# Substitutions in a minibinder against an archaeal cyclophilin TM1367-like domain-containing protein

The target was a cyclophilin TM1367-like domain-containing protein from Archaea.

Target sequence: MFKFCVEVQSMTKKENEQNVAPGKEFVFKLPSGIVVGKAKNLREFKEIVKVAPLDSVVYHAKGKHFGAWLKMLGQPQLASELGRLQINDDAIARTLVLRAVSK

Starting binder sequence: QNSAFFIELKATSEDYEIAIYFLLQEKNGKKYVEFTVIIEDKDGNSFPDKVEVDVEDDIDYSEIINKDAKKLFKKVAKKLGLSDDVEIEKLLNN

The two are predicted to dock like this:
């Protein structure tokens, strides 16, 4: 028997807008190498994950590219969570990343 | 500057947790929704599924929660072998 529970997570909490140094932004790329976005802080990272081409999110998530950057940003717990993601279906990669970063 | 809302709906039982995620986006004045369903058993195994829904410009997330999410929970419950309509309705109404 399921108990139906609604939990609405709209915009992220007001969060620390700690920026990485210029030139240290996370660069979102397609597998081809085409740049589709850059993030200097966690808020921008989340916004780009929401709108970037799915291929870019899959590429970075399966490549485990987020961890080092998130550690540099001061987000080691988040880096660990994203490093443990199991993406068996590319179609949900964006949602798995967003679920982790929205906690 | 685009903005988006990430909404999570959960239903839990002794054996499973079912979560539905909506990513409500607006790009260039157009609104659209991406639906994702994730099912996890109590051992931590995941059974992801995705449903794409075309939506109108005037989408109301209350309507998504109250209508589309409940339909999606029923669809997922059926995939899990809970195909009895009585069981499905108990799962969603309790």
């Amino acid at each position: 028997m399921f108990k139906f529970c609604v939990e609405v997570q709209s915009m992220t909490k007001k969060e620390n807008e700690q920026n990485v140094a210029p030139g240290k932004e996370f660069v979102f790329k397609l597998p081809s190498g085409i740049v589709v976005g850059k993030a200097k802080n966690l808020r921008e990272f989340k916004e780009i994950v929401k709108v970037a081409p799915l291929d870019s999110v899959v590429y970075h998530a399966k490549g485990k590219h987020f961890g080092a950057w998130l550690k540099m940003l001061g987000q080691p717990q988040l880096a660990s969570e994203l490093g443990r993601l199991q993406i068996n279906d590319d179609a949900i990669a964006r949602t798995l990343v967003l679920r982790a970063v929205s906690k | 500057q685009n903005s988006a809302f990430f909404i999570e709906l959960k239903a839990t039982s002794e054996d499973y947790e079912i979560a539905i995620y909506f990513l409500l986006q607006e790009k260039n004045g157009k609104k659209y929704v991406e639906f994702t369903v994730i099912i996890e058993d109590k051992d931590g195994n995941s059974f992801p599924d995705k449903v794409e829904v075309d939506v109108e410009d005037d989408i109301d997330y209350s309507e998504i929660i109250n209508k589309d999410a409940k339909k999606l929970f029923k669809k997922v419950a059926k995939k899990l072998g809970l195909s009895d309509d009585v069981e499905i309705e108990k799962l969603l109404n309790n």

All structures and binding effects described here came from computation, not measurement.

## The binder's sheet around target K50 and V51

In the first candidate, binder substitutions K27→V + S46→L appeared beneficial to predicted binding. On strand 2, K27 had rested against target V51, which the shorter valine only grazed. On strand 4, leucine brushed target R99 where serine had made no lasting contact. Binder N2 also gained contact with target V51, and binder L23 with target R94. Neither substitution could be credited alone, and the pair became the working design.

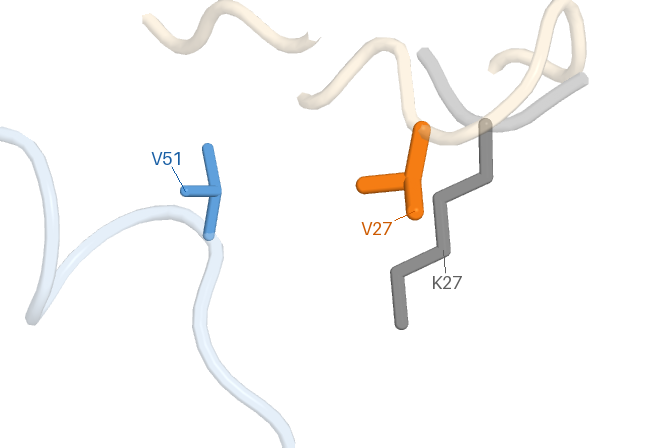
Binder K27→V beside target V51, with the old side chain in gray, the new one in orange and target residues in blue. Dashes in these pictures mark polar contacts in a single prediction; some don't hold up in repeat predictions, and the text doesn't count them.

Under A4→I, predicted binding was much worse. The alanine, on the binder's first strand, had lain against target K50, but with isoleucine no reliable complex could be modelled. A bulky, β-branched side chain probably did not fit so close to the target helix.

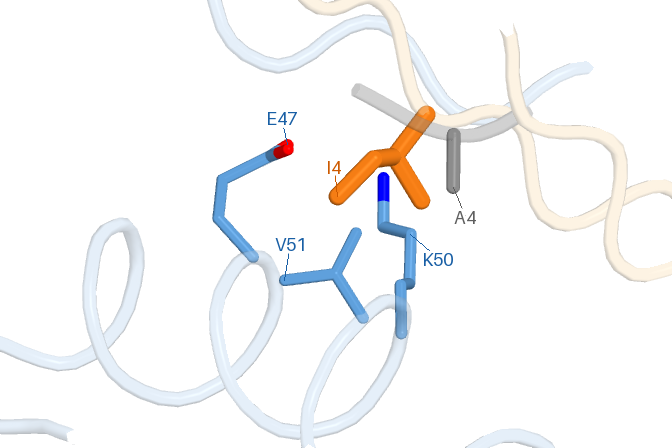
Binder A4→I with target E47, K50 and V51.

Candidate N2→K + L23→F + N66→S was predicted to be strongly affinity-lowering, and its placement on the target was uncertain. Binder N2 had touched target V51, binder L23 had met target K50, R94 and L98, and N66 had lacked a regular partner. Crowding by the aromatic ring was plausible but could not be separated from the other changes.

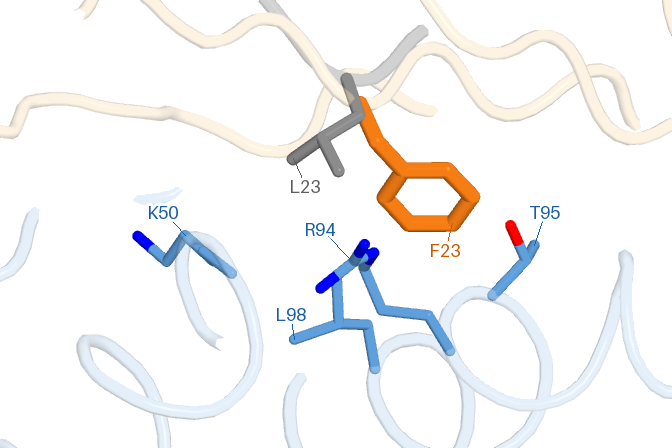
Binder L23→F among target K50, R94, T95 and L98.

The computed consequence of L9→Q for complex formation was negligible. This first-strand leucine had no persistent target contact in the working design, and glutamine only skimmed target K3 and F4, so there was apparently little to lose. Leucine was kept.

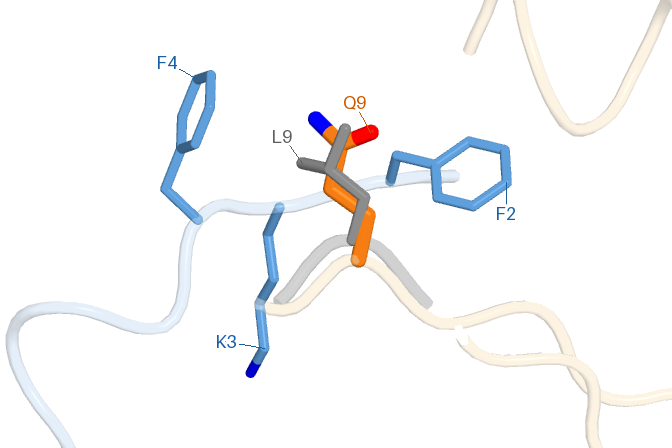
Binder L9→Q near target F2, K3 and F4.

A4→G probably improved binding, according to the prediction. Whereas alanine had pressed on target K50, glycine lay lightly against target E47, K50 and V51. Taken with the isoleucine result, this suggested a tight spot where removing the side chain let the strand settle against the helix. Glycine entered the working design.

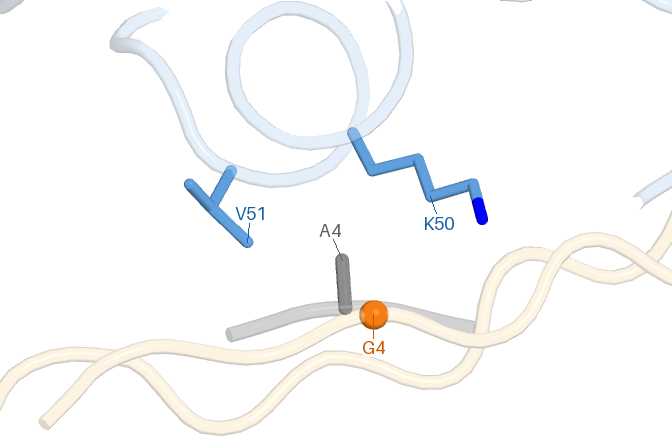
Binder A4→G beside target K50 and V51.

## The binder's first strand and its surroundings

K10→Y + A11→I appeared highly detrimental to predicted binding, leaving no dependable pose. Binder K10 had grazed target C5, and binder A11 had sat against target F4. Larger residues here may have obstructed the approach to the target's N-terminal strand, although either substitution could have been responsible.

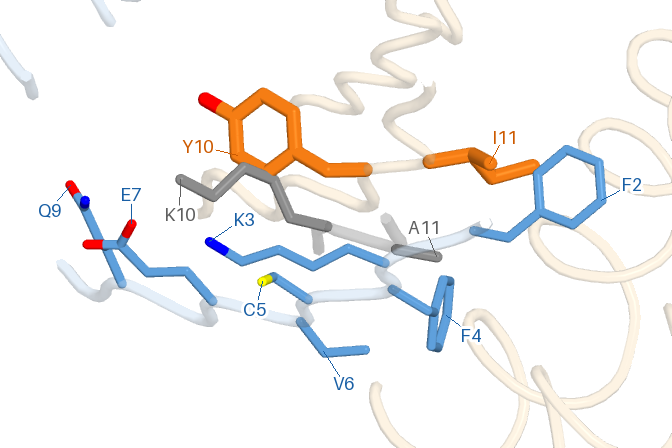
Binder K10→Y + A11→I along target residues F2 to E7 and Q9.

Under E52→I, modelled binding was essentially unaffected. Neither residue at this strand 4 position engaged the target consistently, and the loss of a contact between binder L82 and target F2 carried no evident cost. The substitution was not retained.

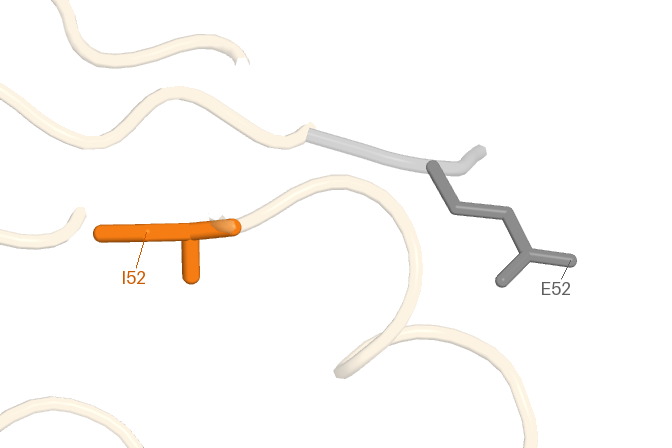
Binder E52→I, with no target residue close enough to be drawn.

Candidate F6→L + L91→V was predicted to be affinity-preserving. Binder F6 had lain on helix residues T95 and L98 of the target; leucine instead contacted target Q9 and formed a backbone hydrogen bond with it. Binder V91 brushed target V6, where L91 had had no steady partner. The new contacts may have offset those lost, and the working design stayed as it was.

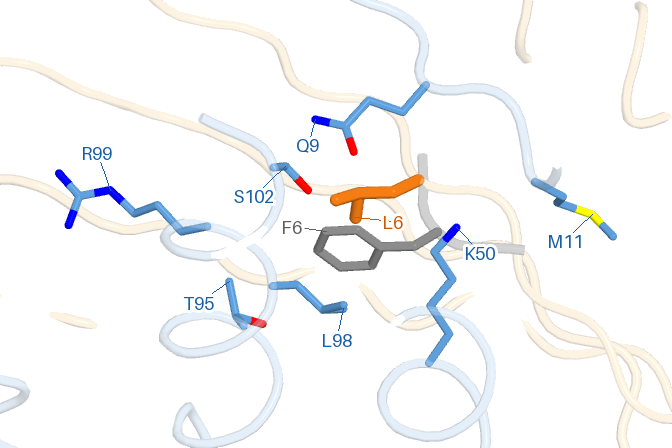
Binder F6→L with target Q9, T95, L98 and neighbouring residues.

For F6→K, the computed consequence was a large loss, with no credible bound arrangement. The phenylalanine's contacts with target T95 and L98 depended on a nonpolar ring, and lysine would have brought a positive charge close to target K50 and R99. Since leucine had been tolerated in the preceding pair, the position seemed to need hydrophobicity more than aromaticity.

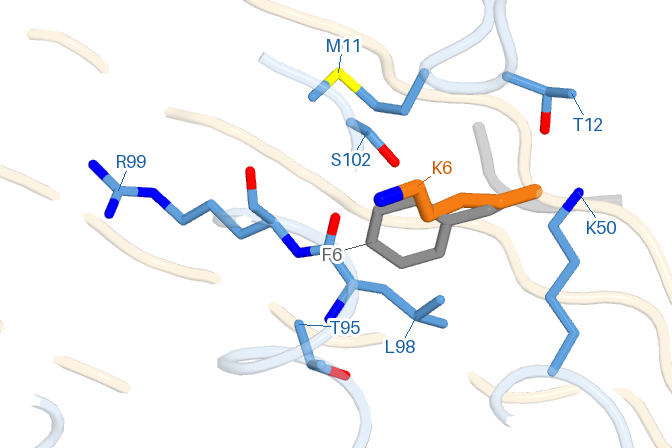
Binder F6→K among target K50, T95, L98 and R99.

L9→N was expected to impair binding severely. Asparagine met target F2, where leucine had held no regular contact, and the binder shifted. Binder I20 gained contact with target F2, but binder S13 and L82 lost theirs, and binder N2 left target V51. Polarity alone could not explain this, because glutamine had been tolerated. Asparagine's lower preference for β-strands may have unsettled the binder's edge.

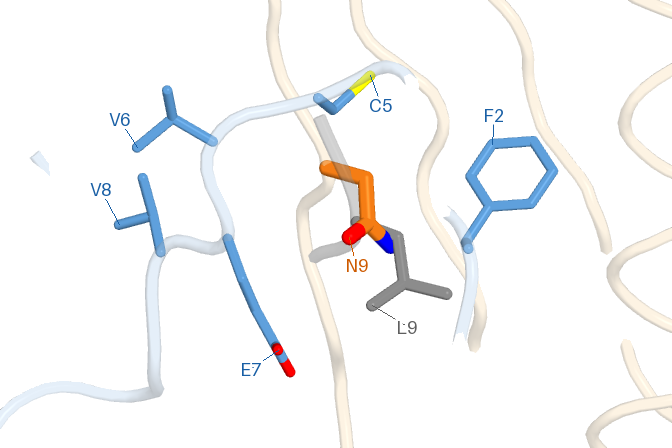
Binder L9→N with target F2, C5, V6, E7 and V8.

G4→A + V27→I appeared inconsequential for predicted binding. Alanine restored the contact with target K50, and isoleucine met target V51 more fully than valine had. Given the earlier advantage of glycine, a cost at position 4 may have been balanced by a gain at 27, but isoleucine was not tested alone. Neither was adopted.

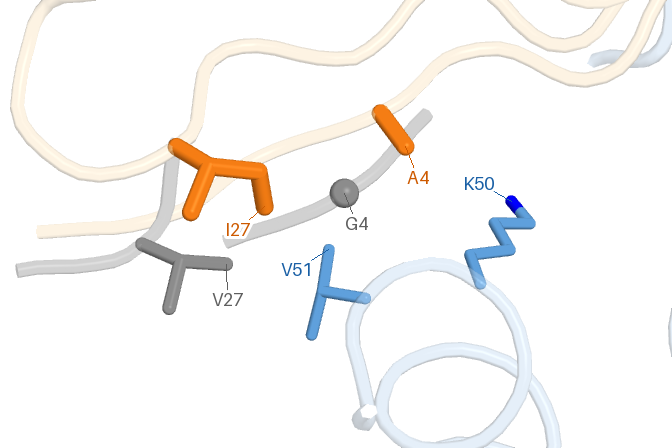
Binder G4→A + V27→I against target K50 and V51.

Under S3→L + K10→R + A11→I, computed binding was far worse, and the binder could not be placed with confidence. Binder S3 and K10 had lightly touched target V51 and C5, respectively, while binder A11 had rested on target F4. The recurrence of A11→I in a second poor candidate pointed to limited room beside F4, without proving it.

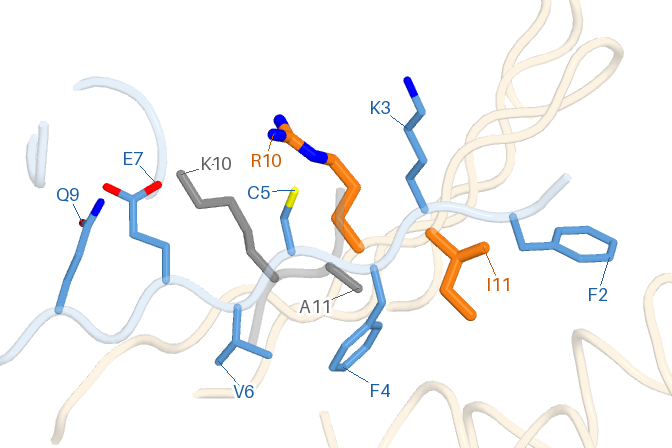
Binder K10→R + A11→I beside target residues F2 to E7 and Q9.

## The sheet face and the target's N-terminal strand

Candidate Q25→A + P48→S + D84→E was predicted to be strongly affinity-enhancing. On strand 2, alanine gave up the glutamine's hydrogen bond to the backbone of target K50 and kept only a slight contact. Serine preserved the proline's contact with target I92, and loop position 84 had no steady partner before or after. Binder L9 and E89 gained contacts with target C5, and binder L46 with target L96. Meanwhile, binder S13 left target F2, binder L23 left target L98, and binder Y21 lost its hydrogen bond to target R99.

Trimming Q25 or removing a proline from strand 4 may have let the sheet seat more comfortably, but the individual contributions were unresolved. All three substitutions passed into the working design.

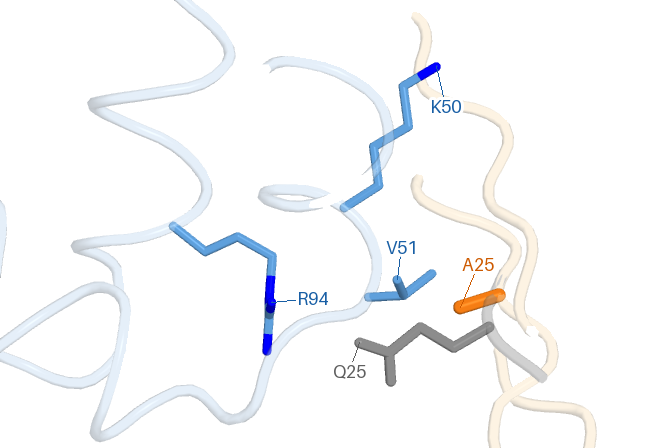
Binder Q25→A near target K50, V51 and R94.

The modelled consequence of D85→L + V86→P was a loss of binding. Binder D85 had contacted target M1 and hydrogen-bonded to target F2, backbone to backbone, while binder V86 had lain against target F4. Neither replacement kept these contacts, and binder L9 and I18 also parted from target F4. Proline, which constrains the backbone and lacks an amide hydrogen, may have disrupted the strand pairing, though its effect was not isolated.

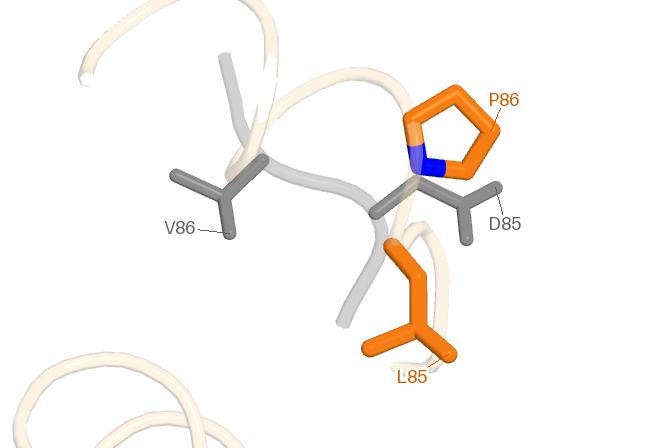
Binder D85→L + V86→P, with no target residue near enough to be shown.

A19→E probably impaired binding greatly, by the computed estimate. This strand 2 alanine had grazed target F4, whereas glutamate formed a salt bridge with target R99. However, binder L9, L46 and L82 lost their contacts with target C5, L96 and F2, respectively. The ion pair apparently could not repay the disturbance of placing a larger, charged group near a hydrophobic patch.

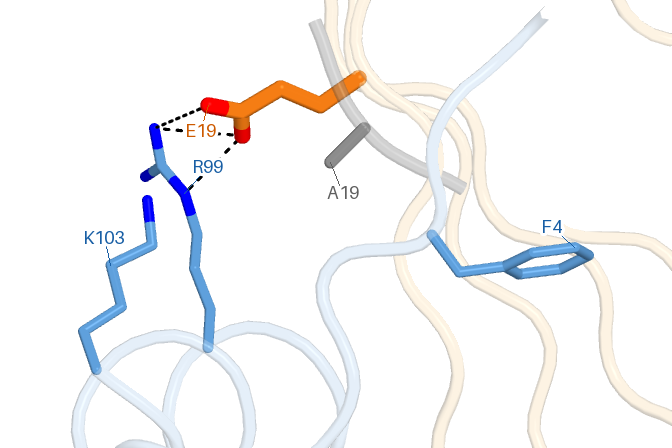
Binder A19→E with target F4, R99 and K103.

T36→R + L46→V + K50→M appeared very detrimental to predicted binding and yielded no trustworthy complex. Binder T36, on strand 3, had contacted target I92 and T95 and hydrogen-bonded to the latter. Binder L46 had reached target L96, and binder K50 had lain against target A91, hydrogen-bonding to its backbone. Methionine could not supply that bond, and arginine was probably too large for the threonine's site, but the three effects were confounded.

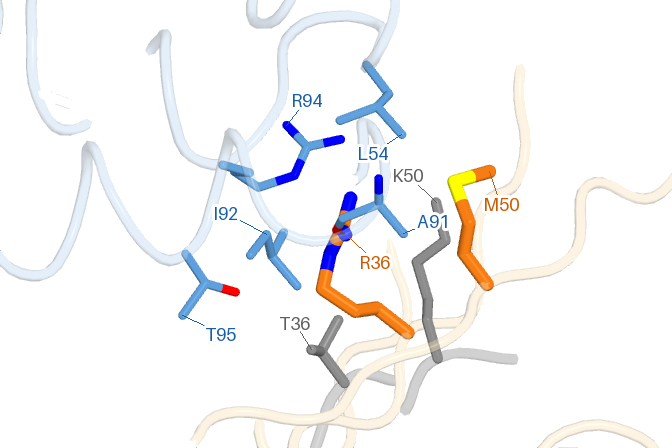
Binder T36→R + K50→M with target L54, A91, I92, R94 and T95.

Under F5→Y + A11→H + E26→D, predicted binding was worse. Tyrosine kept the phenylalanine's faint contact with target K50, and aspartate lost the glutamate's slight touch on target V51. Histidine retained neither of the alanine's contacts with target F2 and F4. The binder moved, separating its L9 from target C5 and V6 and breaking the backbone hydrogen bond between its E8 and target E7. This again suggested that position 11 had little room, although other substitutions accompanied it.

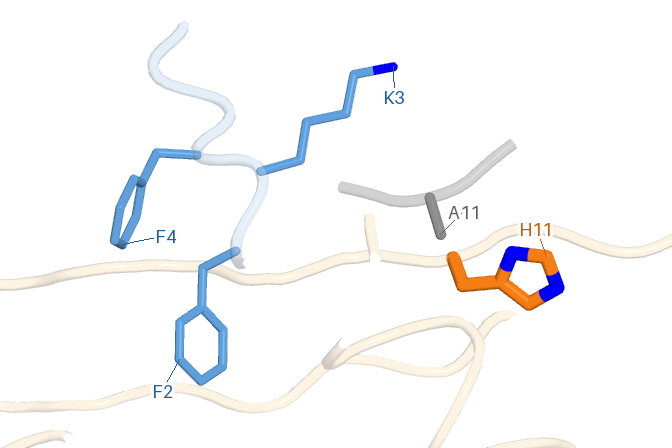
Binder A11→H beside target F2, K3 and F4.

Candidate L23→I was computed to be affinity-lowering. Leucine had rested on target K50, whereas isoleucine met target R94; binder F6 also lost target T95, and binder L9 lost target C5. Because the two residues are isomers, shape was a likelier cause than hydrophobicity.

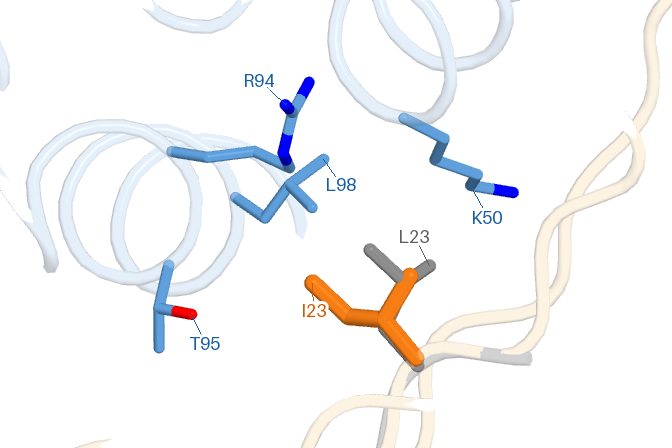
Binder L23→I among target K50, R94, T95 and L98.

For L23→Y + I38→D, the predicted consequence was a large loss, and no convincing pose emerged. Binder L23 had contacted target K50, and binder I38, on strand 3, had lightly touched target I92, T95, L96 and R99. Tyrosine may have crowded its site, as suspected for phenylalanine, while aspartate would have placed a charge against a largely nonpolar helix face. Either could have sufficed.

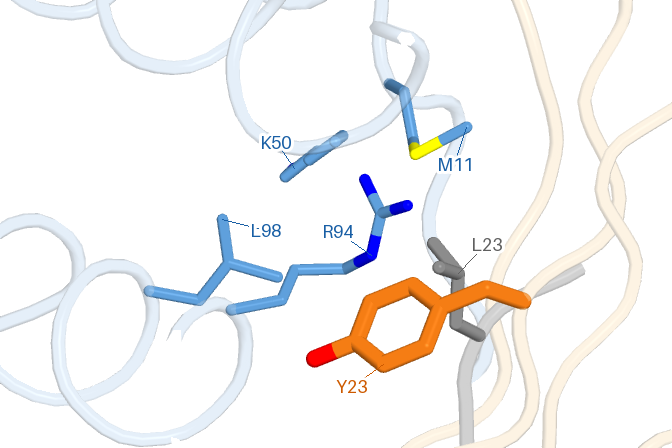
Binder L23→Y with target M11, K50, R94 and L98.

## The interface as a whole

The best design carried A4→G + Q25→A + K27→V + S46→L + P48→S + D84→E. Its predicted binding was far better than that of the starting binder, and its interface was modelled with confidence.

Final binder sequence: QNSGFFIELKATSEDYEIAIYFLLAEVNGKKYVEFTVIIEDKDGNLFSDKVEVDVEDDIDYSEIINKDAKKLFKKVAKKLGLSEDVEIEKLLNN

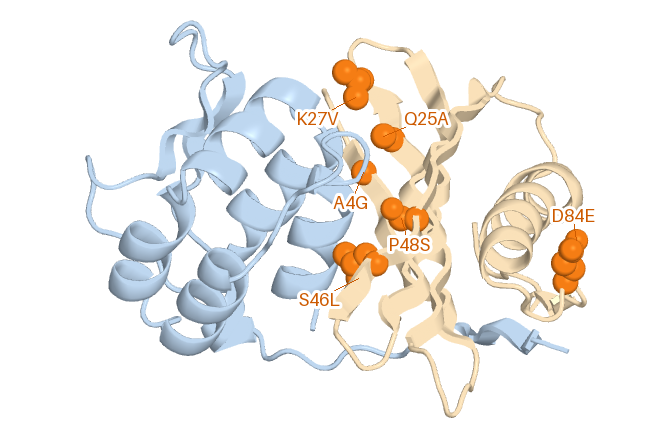
The final complex, with the target in pale blue, the binder in pale orange and side chains that differ from the start as orange spheres.

The predictions favored a binder that held the target's N-terminal strand by backbone pairing, through binder E8 and K10 on one segment and D85, E87 and E89 on another. Hydrophobic binder residues, including A11, I18, I20, F73, L82, V86 and I88, gathered around target F2 and F4. On the target's helices, the favored contacts came from a nonpolar residue at binder position 6, leucine at 23, and binder Y21, V27 and L46. Polar support came from binder T36 to target T95, binder E40 to target R99, and binder K50 to the backbone of target A91.

Small residues were preferred where the surfaces came close: glycine at binder position 4, alanine at 19 and, on evidence from combined substitutions only, alanine at 11 and 25. The predictions argued against bulk at 4, lysine at 6, asparagine at 9, glutamate at 19 and isoleucine at 23. Less certainly, they disfavored larger residues at 11, aromatic rings at 23, arginine at 36, aspartate at 38 and proline at 86.